# Reading an antibody interface on 4-carboxymuconolactone decarboxylase

The feature that stands out at this site is an arginine on a helix, long and positively charged, facing a heavy-chain loop rich in acids. The target is a 4-carboxymuconolactone decarboxylase from Rhodobacterales; the binder is an antibody Fv, a heavy-chain and a light-chain variable domain. Every structure and outcome here comes from a model, and nothing has been measured at the bench.

Target sequence: MSERMKQGMATRRRVLGNAHVDRAEAAKDGFDAPFQEMITEAAWGHVWSRGTITDRERSMLTIALLAGLGNDAELALHVRATANTGASREDVLEALMHVAIYAGVPRANHAIGIAKRTFEEMGAA

Starting design: VH: EVQLQQSGPELVKPGASVKMSCKASGYDFSKFWTHWVKQKPGQGLEWIGYIDNEEDETKYNEKFKGKATLTSDKSSSTAYMELSSLTSEDSAVYYCARLGSESYWGQGTLVTVSA VL: DIVMTQSPATLSVTPGDRVSLSCRASQSVRKYLHWYRQKSHESPRLLIKYVSESLSGIPSRFSGSGSGSDFTLSINSVEPEDVGVYYCQNSKNFLITFGSGTKLEIK

This is the structural model for those sequences.
């Protein structure tokens, strides 16, 4: 395993959690293994592992992008991930206010609904 | 109607392990995290950690890493905590809780570590 | 790690007294500060969430105030049923810590 792959896997586990990664790794097979390895190195090794901005700031960016693109399941996953990255409820709201301006109020309002449900589930409502 | 029912008291020897249960009813167990809290006799509350019952993610207070292991079983709506390598410092009441905009606590499980 | 310090450790009062319980955090917890009461041989009960928001069914004599790292639970006229230990709890960044507790007694 390359150093970048090792770093990417460690960062992925830090941000998304060990149980989530274990399930993803168990579901990996010959069809998608090259994709999963590429993403582990690229997303987690090259991007998320950079020190230029914090895990908190990366969470805010990721949440905004997922909300703007309408990816509800990944949005919920990354709202849960704020327990690991340190992004606050206020940080998530600020990210979603940007979505309202640049991707539209209905899109942001939908994403806020997802964030609220997710925080309540986490015991953080 | 929300209830968290914990297993009964345990009397155990030093060096042993104990596993206790927390059965939820009245809500969708898999959608809410379960928190665990320690309280030594006559002392305050100490957060142990949580388990995300849907994703099985856990997080521990650093003091309890290696001491406590949290698991859950969605099919029985039950969370579990195992305490290992017991010492007298582990003698306490242990609570499970669902926290958030509302707070629901189990009745506590008394663990007594005695030679 | 955020340390929550409560004072006084014990407060002995007469019914009808106005009392204030202090909670100080080692760093700002913003609004993520909650208050519990634990009666003898019972599980803790949430009284106040987010500094000042009362839960349904909590008597109006209980109120919370403060900000950042300094918080107060006030009881404007203590009743005998208020006996117990009061804990503040922080939930900043979804990490949970409890204060050391203030025991409220009736003289």
């Amino acid at each position: 395993m390359s150093e970048r792959m090792k770093q990417g896997m460690a960062t992925r586990r830090r941000v998304l959690g060990n149980a989530h990664v274990d399930r993803a790794e168990a579901a990996k097979d010959g069809f998608d293994a090259p994709f999963q390895e590429m993403i582990t190195e690229a997303a987690w090794g090259h991007v998320w592992s950079r020190g230029t901005i914090t895990d908190r700031e990366r969470s805010m960016l990721t949440i905004a992008l997922l909300a703007g693109l309408g990816n509800d399941a990944e949005l919920a996953l990354h709202v849960r991930a704020t327990a690991n990255t340190g992004a606050s409820r206020e940080d998530v709201l600020e990210a979603l206010m940007h979505v309202a301006i640049y991707a539209g109020v209905p899109r942001a309002n939908h994403a806020i609904g997802i964030a609220k449900r997710t925080f309540e589930e986490m015991g953080a409502a | 109607e929300v209830q968290l029912q914990q297993s009964g008291p345990e009397l155990v020897k030093p060096g042993a392990s104990v596993k206790m249960s927390c059965k939820a009813s009245g809500y969708d167990f898999s959608k809410f995290w379960t928190h665990w809290v320690k309280q030594k006799p006559g002392q305050g509350l100490e957060w142990i950690g949580y388990i995300d019952n849907e994703e099985d993610e856990t997080k521990y207070n650093e003091k309890f890493k290696g001491k406590a292991t949290l698991t859950s079983d969605k099919s029985s709506s039950t969370a579990y905590m195992e305490l290992s390598s017991l010492t007298s410092e582990d003698s306490a009441v242990y609570y499970c809780a669902r926290l958030g905009s509302e707070s629901y606590w189990g009745q506590g499980t008394l663990v007594t570590v005695s030679a | 790690d955020i340390v929550m310090t409560q004072s006084p450790a014990t407060l002995s009062v007469t019914p009808g007294d106005r009392v204030s319980l202090s909670c100080r955090a080692s760093q700002s917890v913003r609004k993520y500060l909650h208050w519990y009461r634990q009666k003898s041989h019972e599980s803790p009960r949430l009284l106040i969430k987010y500094v000042s928001e009362s839960l349904s069914g909590i008597p109006s004599r209980f109120s919370g105030s403060g900000s950042g790292s300094d918080f107060t639970l006030s009881i404007n006229s203590v009743e005998p049923e208020d006996v117990g230990v009061y804990y503040c709890q922080n939930s900043k960044n979804f990490l949970i810590t409890f204060g050391s507790g203030t025991k409220l007694e009736i003289k």

Residues are counted straight along each chain. The arginine is target R23. A second arginine, R80, lies near it, and the target's chain end, from F119 to A125, supplies acids E120 and E121 and then small residues. Each mutant below is compared with the incumbent, the best design so far, which at first is the starting design.

## R23, its neighbors and the apolar patch

What happens when heavy-chain E55D, in CDR-H2, is combined with light-chain F94G, in CDR-L3?

Prediction: the mutant underperforms in silico, and the incumbent stays. In the incumbent, E55 forms salt bridges with target R23 and R80, while F94 lies against T82, A83, F119, M122 and A124. The model gives no trustworthy placement for either new residue. One inference is that glycine, lacking a side chain, leaves the apolar patch uncovered, but the shorter acid at 55 could share the blame.

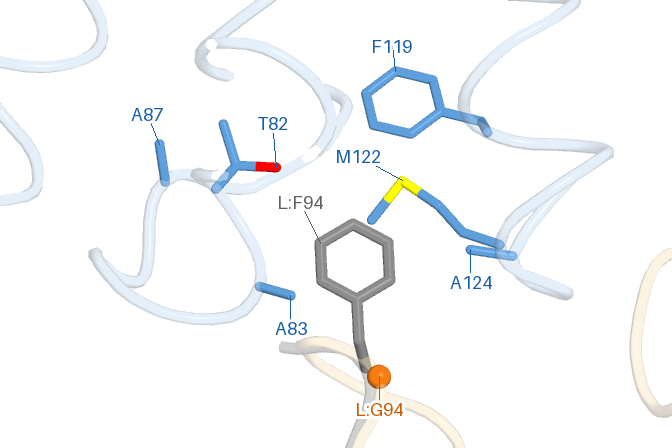
Light-chain F94G laid onto the earlier design's pose, near target T82, A83, F119 and M122, with the old side chain gray, the new one orange and the target's residues blue. Each close-up shows one of several predicted models, with close polar atoms joined by dashes; the discussion ignores those that don't recur across predictions.

How does the incumbent respond to heavy-chain K31L, in CDR-H1, together with E57Y, in CDR-H2?

Prediction: this pair also underperforms in silico and is not kept. K31 rests on target E121. The E57 side chain hydrogen-bonds to the backbone of N18, A19 and H20 and touches G17. Neither replacement is placed reliably, so its new contacts cannot be read. Tyrosine is bulkier than glutamate and uncharged, which may suit this backbone-lined spot poorly; the two effects remain unseparated.

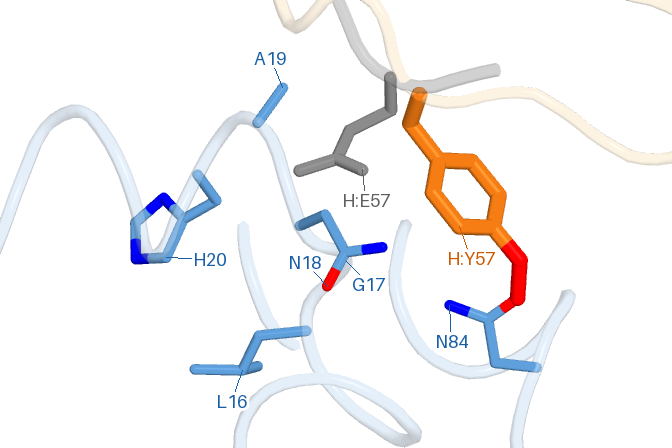
Heavy-chain E57Y near target G17, N18, A19 and H20.

What if E55D returns, this time with heavy-chain F32Q in CDR-H1?

Prediction: the mutant underperforms the incumbent in silico by a wide margin. F32 packs against target E120 and E121, and E55 holds its bridges to R23 and R80. Once more the modelled positions of the new side chains are too uncertain to interpret. Glutamine lacks phenylalanine's aromatic ring, a plausible cost, though E55D is present too and neither replacement can be singled out.

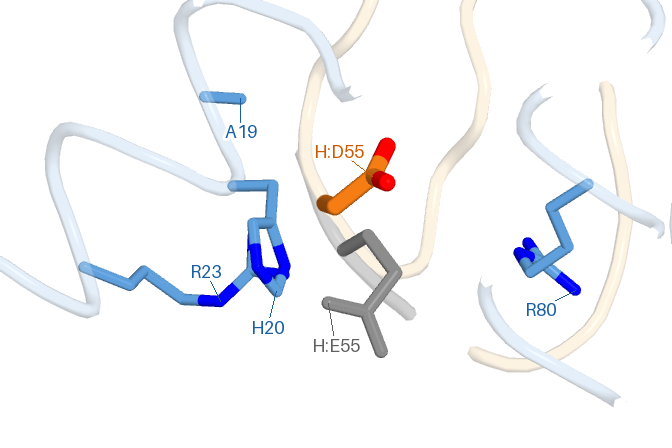
Heavy-chain E55D near target H20, R23 and R80.

What do heavy-chain E54L, in CDR-H2, and light-chain S91G, in CDR-L3, do together?

Prediction: the mutant outperforms the incumbent in silico and takes its place. Neither original residue has a lasting target contact. Now L54 just grazes R80, and the backbone of G91 hydrogen-bonds to R89. Nearby, E55 gains a hydrogen bond to H20 but no longer packs on R23, while D56 forms a salt bridge with R23. Removing one acid from a crowded acidic loop may ease repulsion within it, but the pair shares the credit.

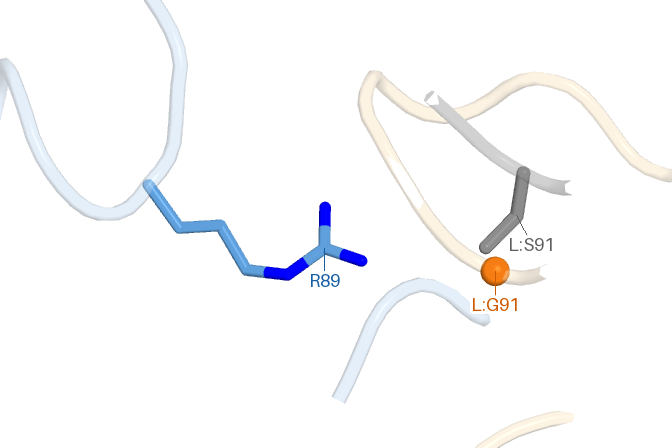
Light-chain S91G near target R89.

## Between R80 and the chain end

Can the new incumbent accept heavy-chain D52S, in CDR-H2, with light-chain Y32F, in CDR-L1?

Prediction: the mutant performs about level with the incumbent in silico, so the incumbent stays. D52 loses its salt bridge with target R80, as S52 finds no steady partner. F32 still packs on R89 and E90, but without tyrosine's hydroxyl it gives up the hydrogen bond to E90. The bridge between D56 and R23 disappears as well. These losses would suggest a poorer result, and the contacts do not explain why none appears.

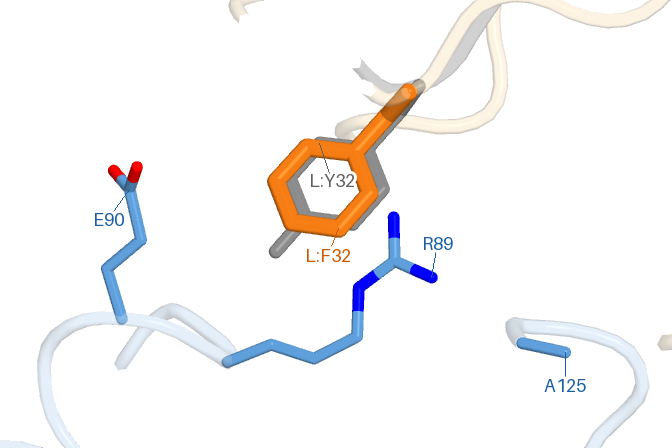
Light-chain Y32F near target R89 and E90.

What follows from heavy-chain L99G and G100S, side by side in CDR-H3?

Prediction: the mutant falls far behind, heavily underperforming the incumbent in silico. Before the change, both residues make only light contact with target E120 and G123, and G100 also with A125. Afterward, the model has no firm position for either. Glycine at 99 removes an apolar side chain and may make the loop more flexible, but this mutant alone cannot separate that from the serine.

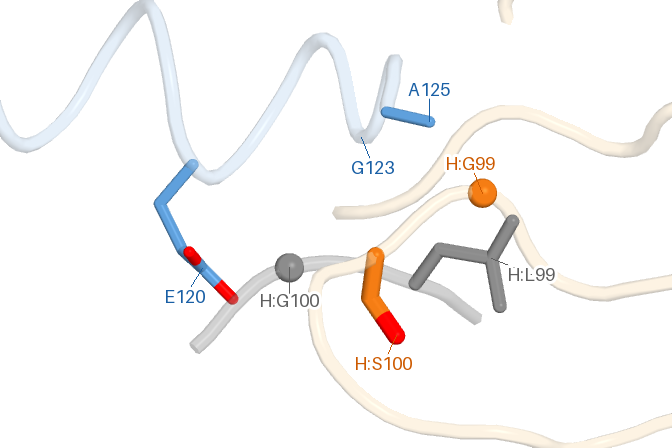
Heavy-chain L99G and G100S near target E120, G123 and A125.

What does a single replacement, heavy-chain D56W in CDR-H2, do?

Prediction: it underperforms the incumbent in silico by a large margin. D56 forms a salt bridge with target R23; W56 has no dependable modelled placement. Because this is the only replacement, the loss belongs to it. The likely reason is charge: tryptophan is large and aromatic but cannot offer R23 a negative partner.

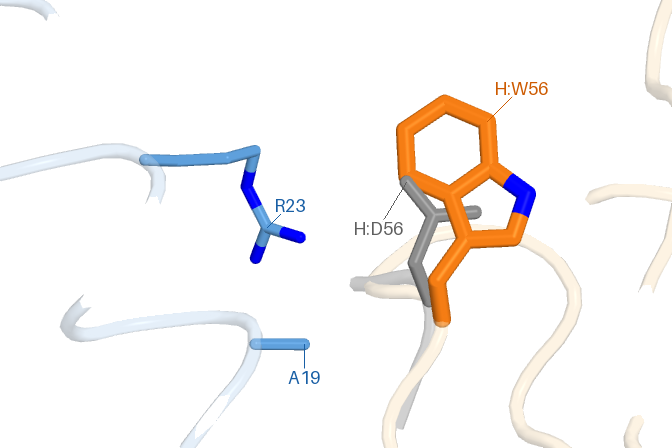
Heavy-chain D56W near target A19 and R23.

What if heavy-chain G100S is paired with light-chain L95R, in CDR-L3?

Prediction: the mutant outperforms the incumbent in silico and is carried forward. S100 now packs on target E120 and hydrogen-bonds to it, an interaction that glycine, with no side chain, cannot make. Position 95 has no steady target contact before or after. The backbone of K31 also gains a hydrogen bond to R80, and the backbone of L99 pairs with that of A124 and A125. The contacts point toward S100, but no mutant isolates it from R95.

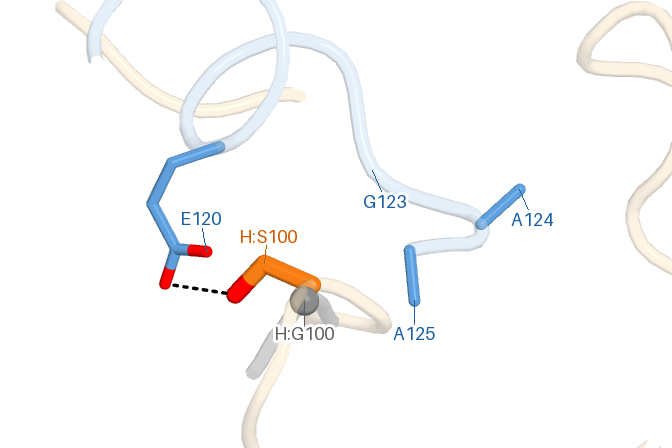
Heavy-chain G100S near target E120, G123, A124 and A125.

## Around R80 and A124

How does the incumbent take heavy-chain L54K, in CDR-H2?

Prediction: in silico, the result is roughly a tie, and the incumbent stays. L54 packs on target R80, whereas K54 places a second positive charge near that arginine. The hydrogen bonds from K31's backbone to R80 and from E55 to H20 also vanish. Like charges should repel, yet the ranking hardly moves; perhaps this position contributes little to the predicted binding.

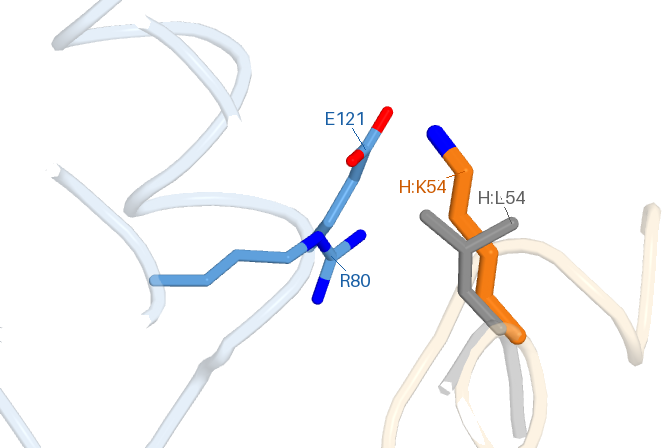
Heavy-chain L54K near target R80 and E121.

What does light-chain G91S, a return to the starting residue in CDR-L3, do now?

Prediction: this single replacement outperforms the incumbent in silico, so serine is carried forward. G91 only brushes target R89 and A124; S91 packs on A124. H35 of the heavy chain now hydrogen-bonds to the backbone of G123, L99 packs on A124, and S100 shifts its hydrogen bond to the backbone of E120. A small side chain seems to suit the space beside an alanine. It also means the earlier gain with G91 should not be read as a preference for glycine.

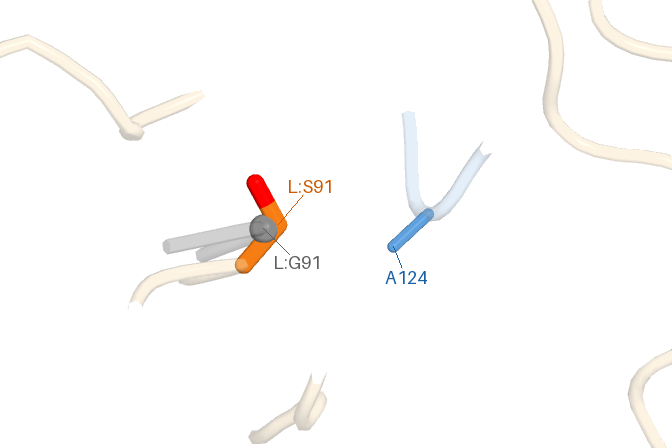
Light-chain G91S near target A124.

What becomes of the incumbent with heavy-chain D52Y and K59G, both in CDR-H2?

Prediction: the mutant underperforms in silico and is set aside. Y52 packs on target R80 but cannot keep the salt bridge made by D52. G59 loses the hydrogen bond that K59 makes to N84. Elsewhere the changes are mixed: E55 packs on R23 again, while H35 trades its bond to the backbone of G123 for one to that of M122. Losing the lysine side chain may matter, but the pair leaves this open.

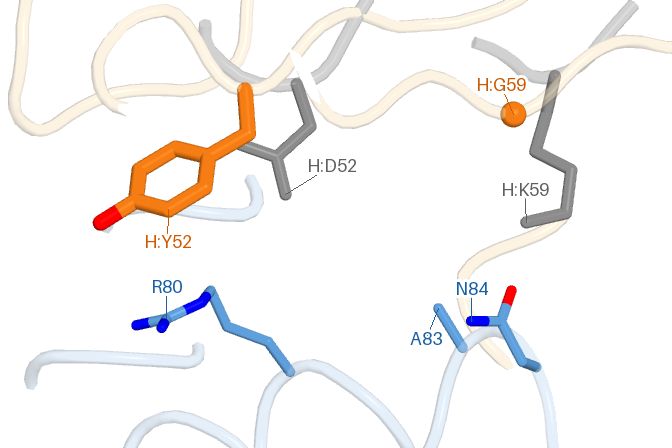
Heavy-chain D52Y and K59G near target R80, A83 and N84.

## The chain end and CDR-H1

How much depends on light-chain Y50, in CDR-L2, when it becomes Y50V?

Prediction: the mutant underperforms the incumbent in silico by a wide margin. The Y50 side chain hydrogen-bonds to the backbone of target A125; V50 makes no steady contact. Heavy-chain H35 and L99 also stop packing on A124. Valine's side chain cannot hydrogen-bond, which is the simplest explanation for a loss that belongs to this replacement alone.

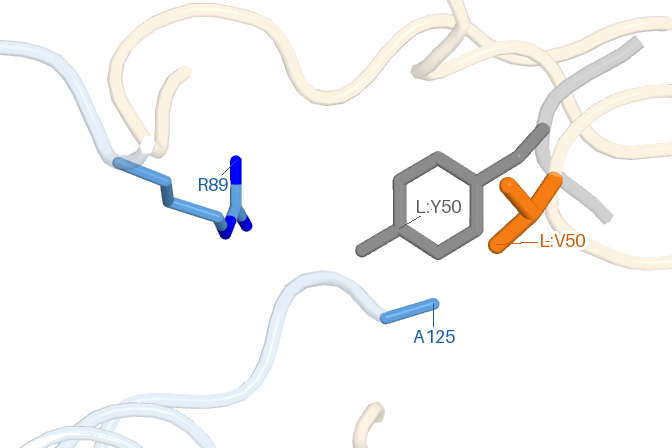
Light-chain Y50V near target R89 and A125.

Would a longer, charged side chain serve in CDR-H3, as heavy-chain S100R?

Prediction: it does not in silico, where the mutant underperforms the incumbent heavily. R100 keeps the hydrogen bond to the backbone of target E120 and extends its packing to G123 and A124. Yet K31 loses its contacts with R80 and E121, and F32 no longer packs on E120. Arginine's bulk probably disturbs its neighbors, so more contact at one position does not ensure a better predicted interface.

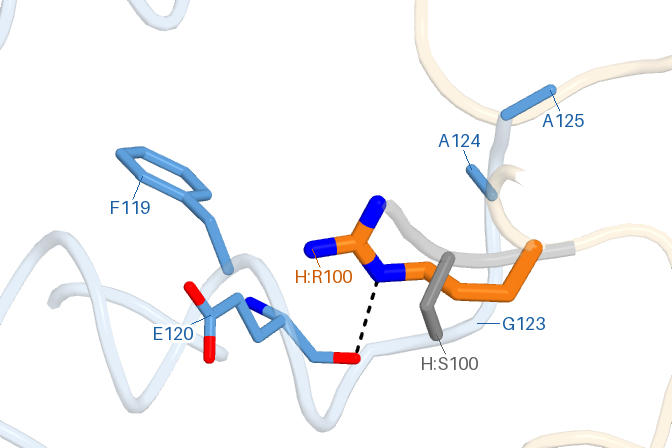
Heavy-chain S100R near target E120, G123, A124 and A125.

What do heavy-chain F32R and W33I, neighbors in CDR-H1, do together?

Prediction: the mutant trails far behind, strongly underperforming the incumbent in silico. R32 gains a salt bridge with target E120 and still packs on E120 and E121. I33 keeps its backbone pairing with E121 and its contact with M122 but loses A83. H35 also loses its contacts with G123 and A124. Isoleucine is smaller than tryptophan and not aromatic, which may cost coverage, though the two replacements cannot be separated.

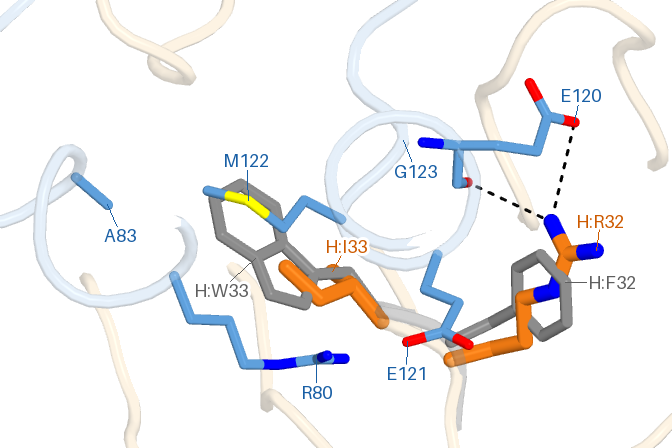
Heavy-chain F32R and W33I near target A83, E120, E121 and M122.

And what of heavy-chain K31V, in CDR-H1, with D52G, in CDR-H2?

Prediction: the mutant underperforms in silico by a wide margin, leaving the incumbent in place. V31 still packs on target E121 but loses the backbone hydrogen bond to R80. G52 drops the salt bridge with R80, although E55 now forms one. H35 again loses G123 and A124. The missing charge at 52 is a weak explanation by itself, since D52S loses it too and stays level; the contacts do not settle the cause.

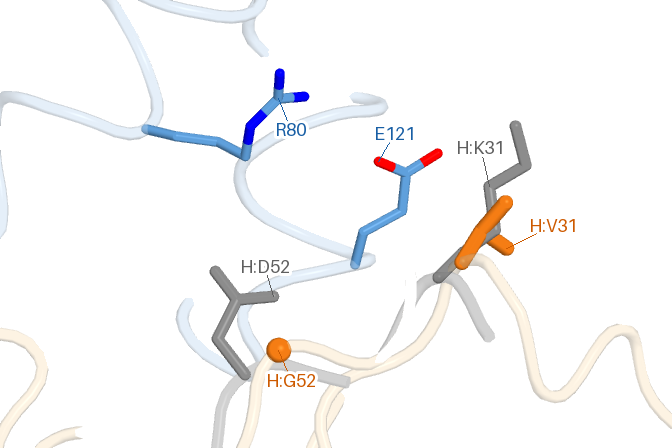
Heavy-chain K31V and D52G near target R80 and E121.

The best design overall is therefore the G91S mutant. It differs from the starting design by heavy-chain E54L and G100S and light-chain L95R, with S91 restored, and it outperforms the start in silico by a wide margin.

Final design: VH: EVQLQQSGPELVKPGASVKMSCKASGYDFSKFWTHWVKQKPGQGLEWIGYIDNLEDETKYNEKFKGKATLTSDKSSSTAYMELSSLTSEDSAVYYCARLSSESYWGQGTLVTVSA VL: DIVMTQSPATLSVTPGDRVSLSCRASQSVRKYLHWYRQKSHESPRLLIKYVSESLSGIPSRFSGSGSGSDFTLSINSVEPEDVGVYYCQNSKNFRITFGSGTKLEIK

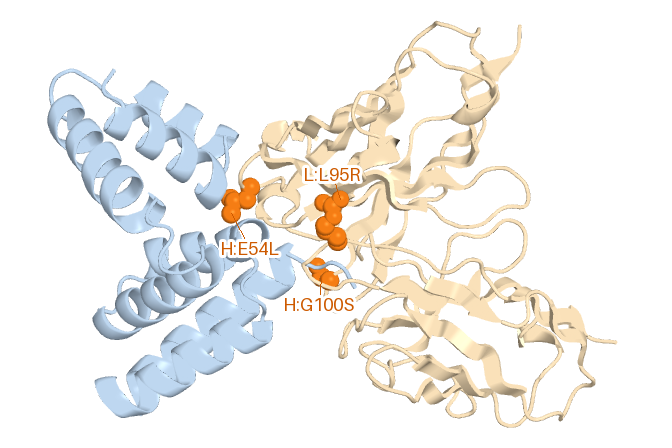
The whole final complex, with the target pale blue, the binder pale orange and the side chains that differ from the start shown as orange spheres.

## What this target wants from a binder

The predictions favor an acid at heavy-chain 56, facing target R23; tryptophan there is costly on its own. They also favor keeping E55, which reaches R23 and H20, although E55D was tried only alongside the loss of an aromatic residue. The salt bridge from D52 to R80 looks less decisive, because one mutant without it holds level. Position 54 does without its acid, with leucine and lysine about equal.

At the chain end, the clearest preference is for light-chain Y50, whose side chain reaches the backbone of A125. Small serines suit heavy-chain 100, beside E120, and light-chain 91, beside A124. Arginine at heavy-chain 100 is best avoided, even though it touches more of the target. L99 also appears worth keeping: G100S fares badly alongside L99G but well alongside L95R.

Aromatic residues at heavy-chain 32 and 33 and light-chain 94 are the safer choice against E120, E121 and the apolar patch of A83, F119 and M122. That advice is tentative, as are the cases for K31, E57 and K59, because each was replaced only in company. The broader lesson is to match charge at R23, keep side chains small where the chain end runs close, and judge a new contact by what its neighbors lose.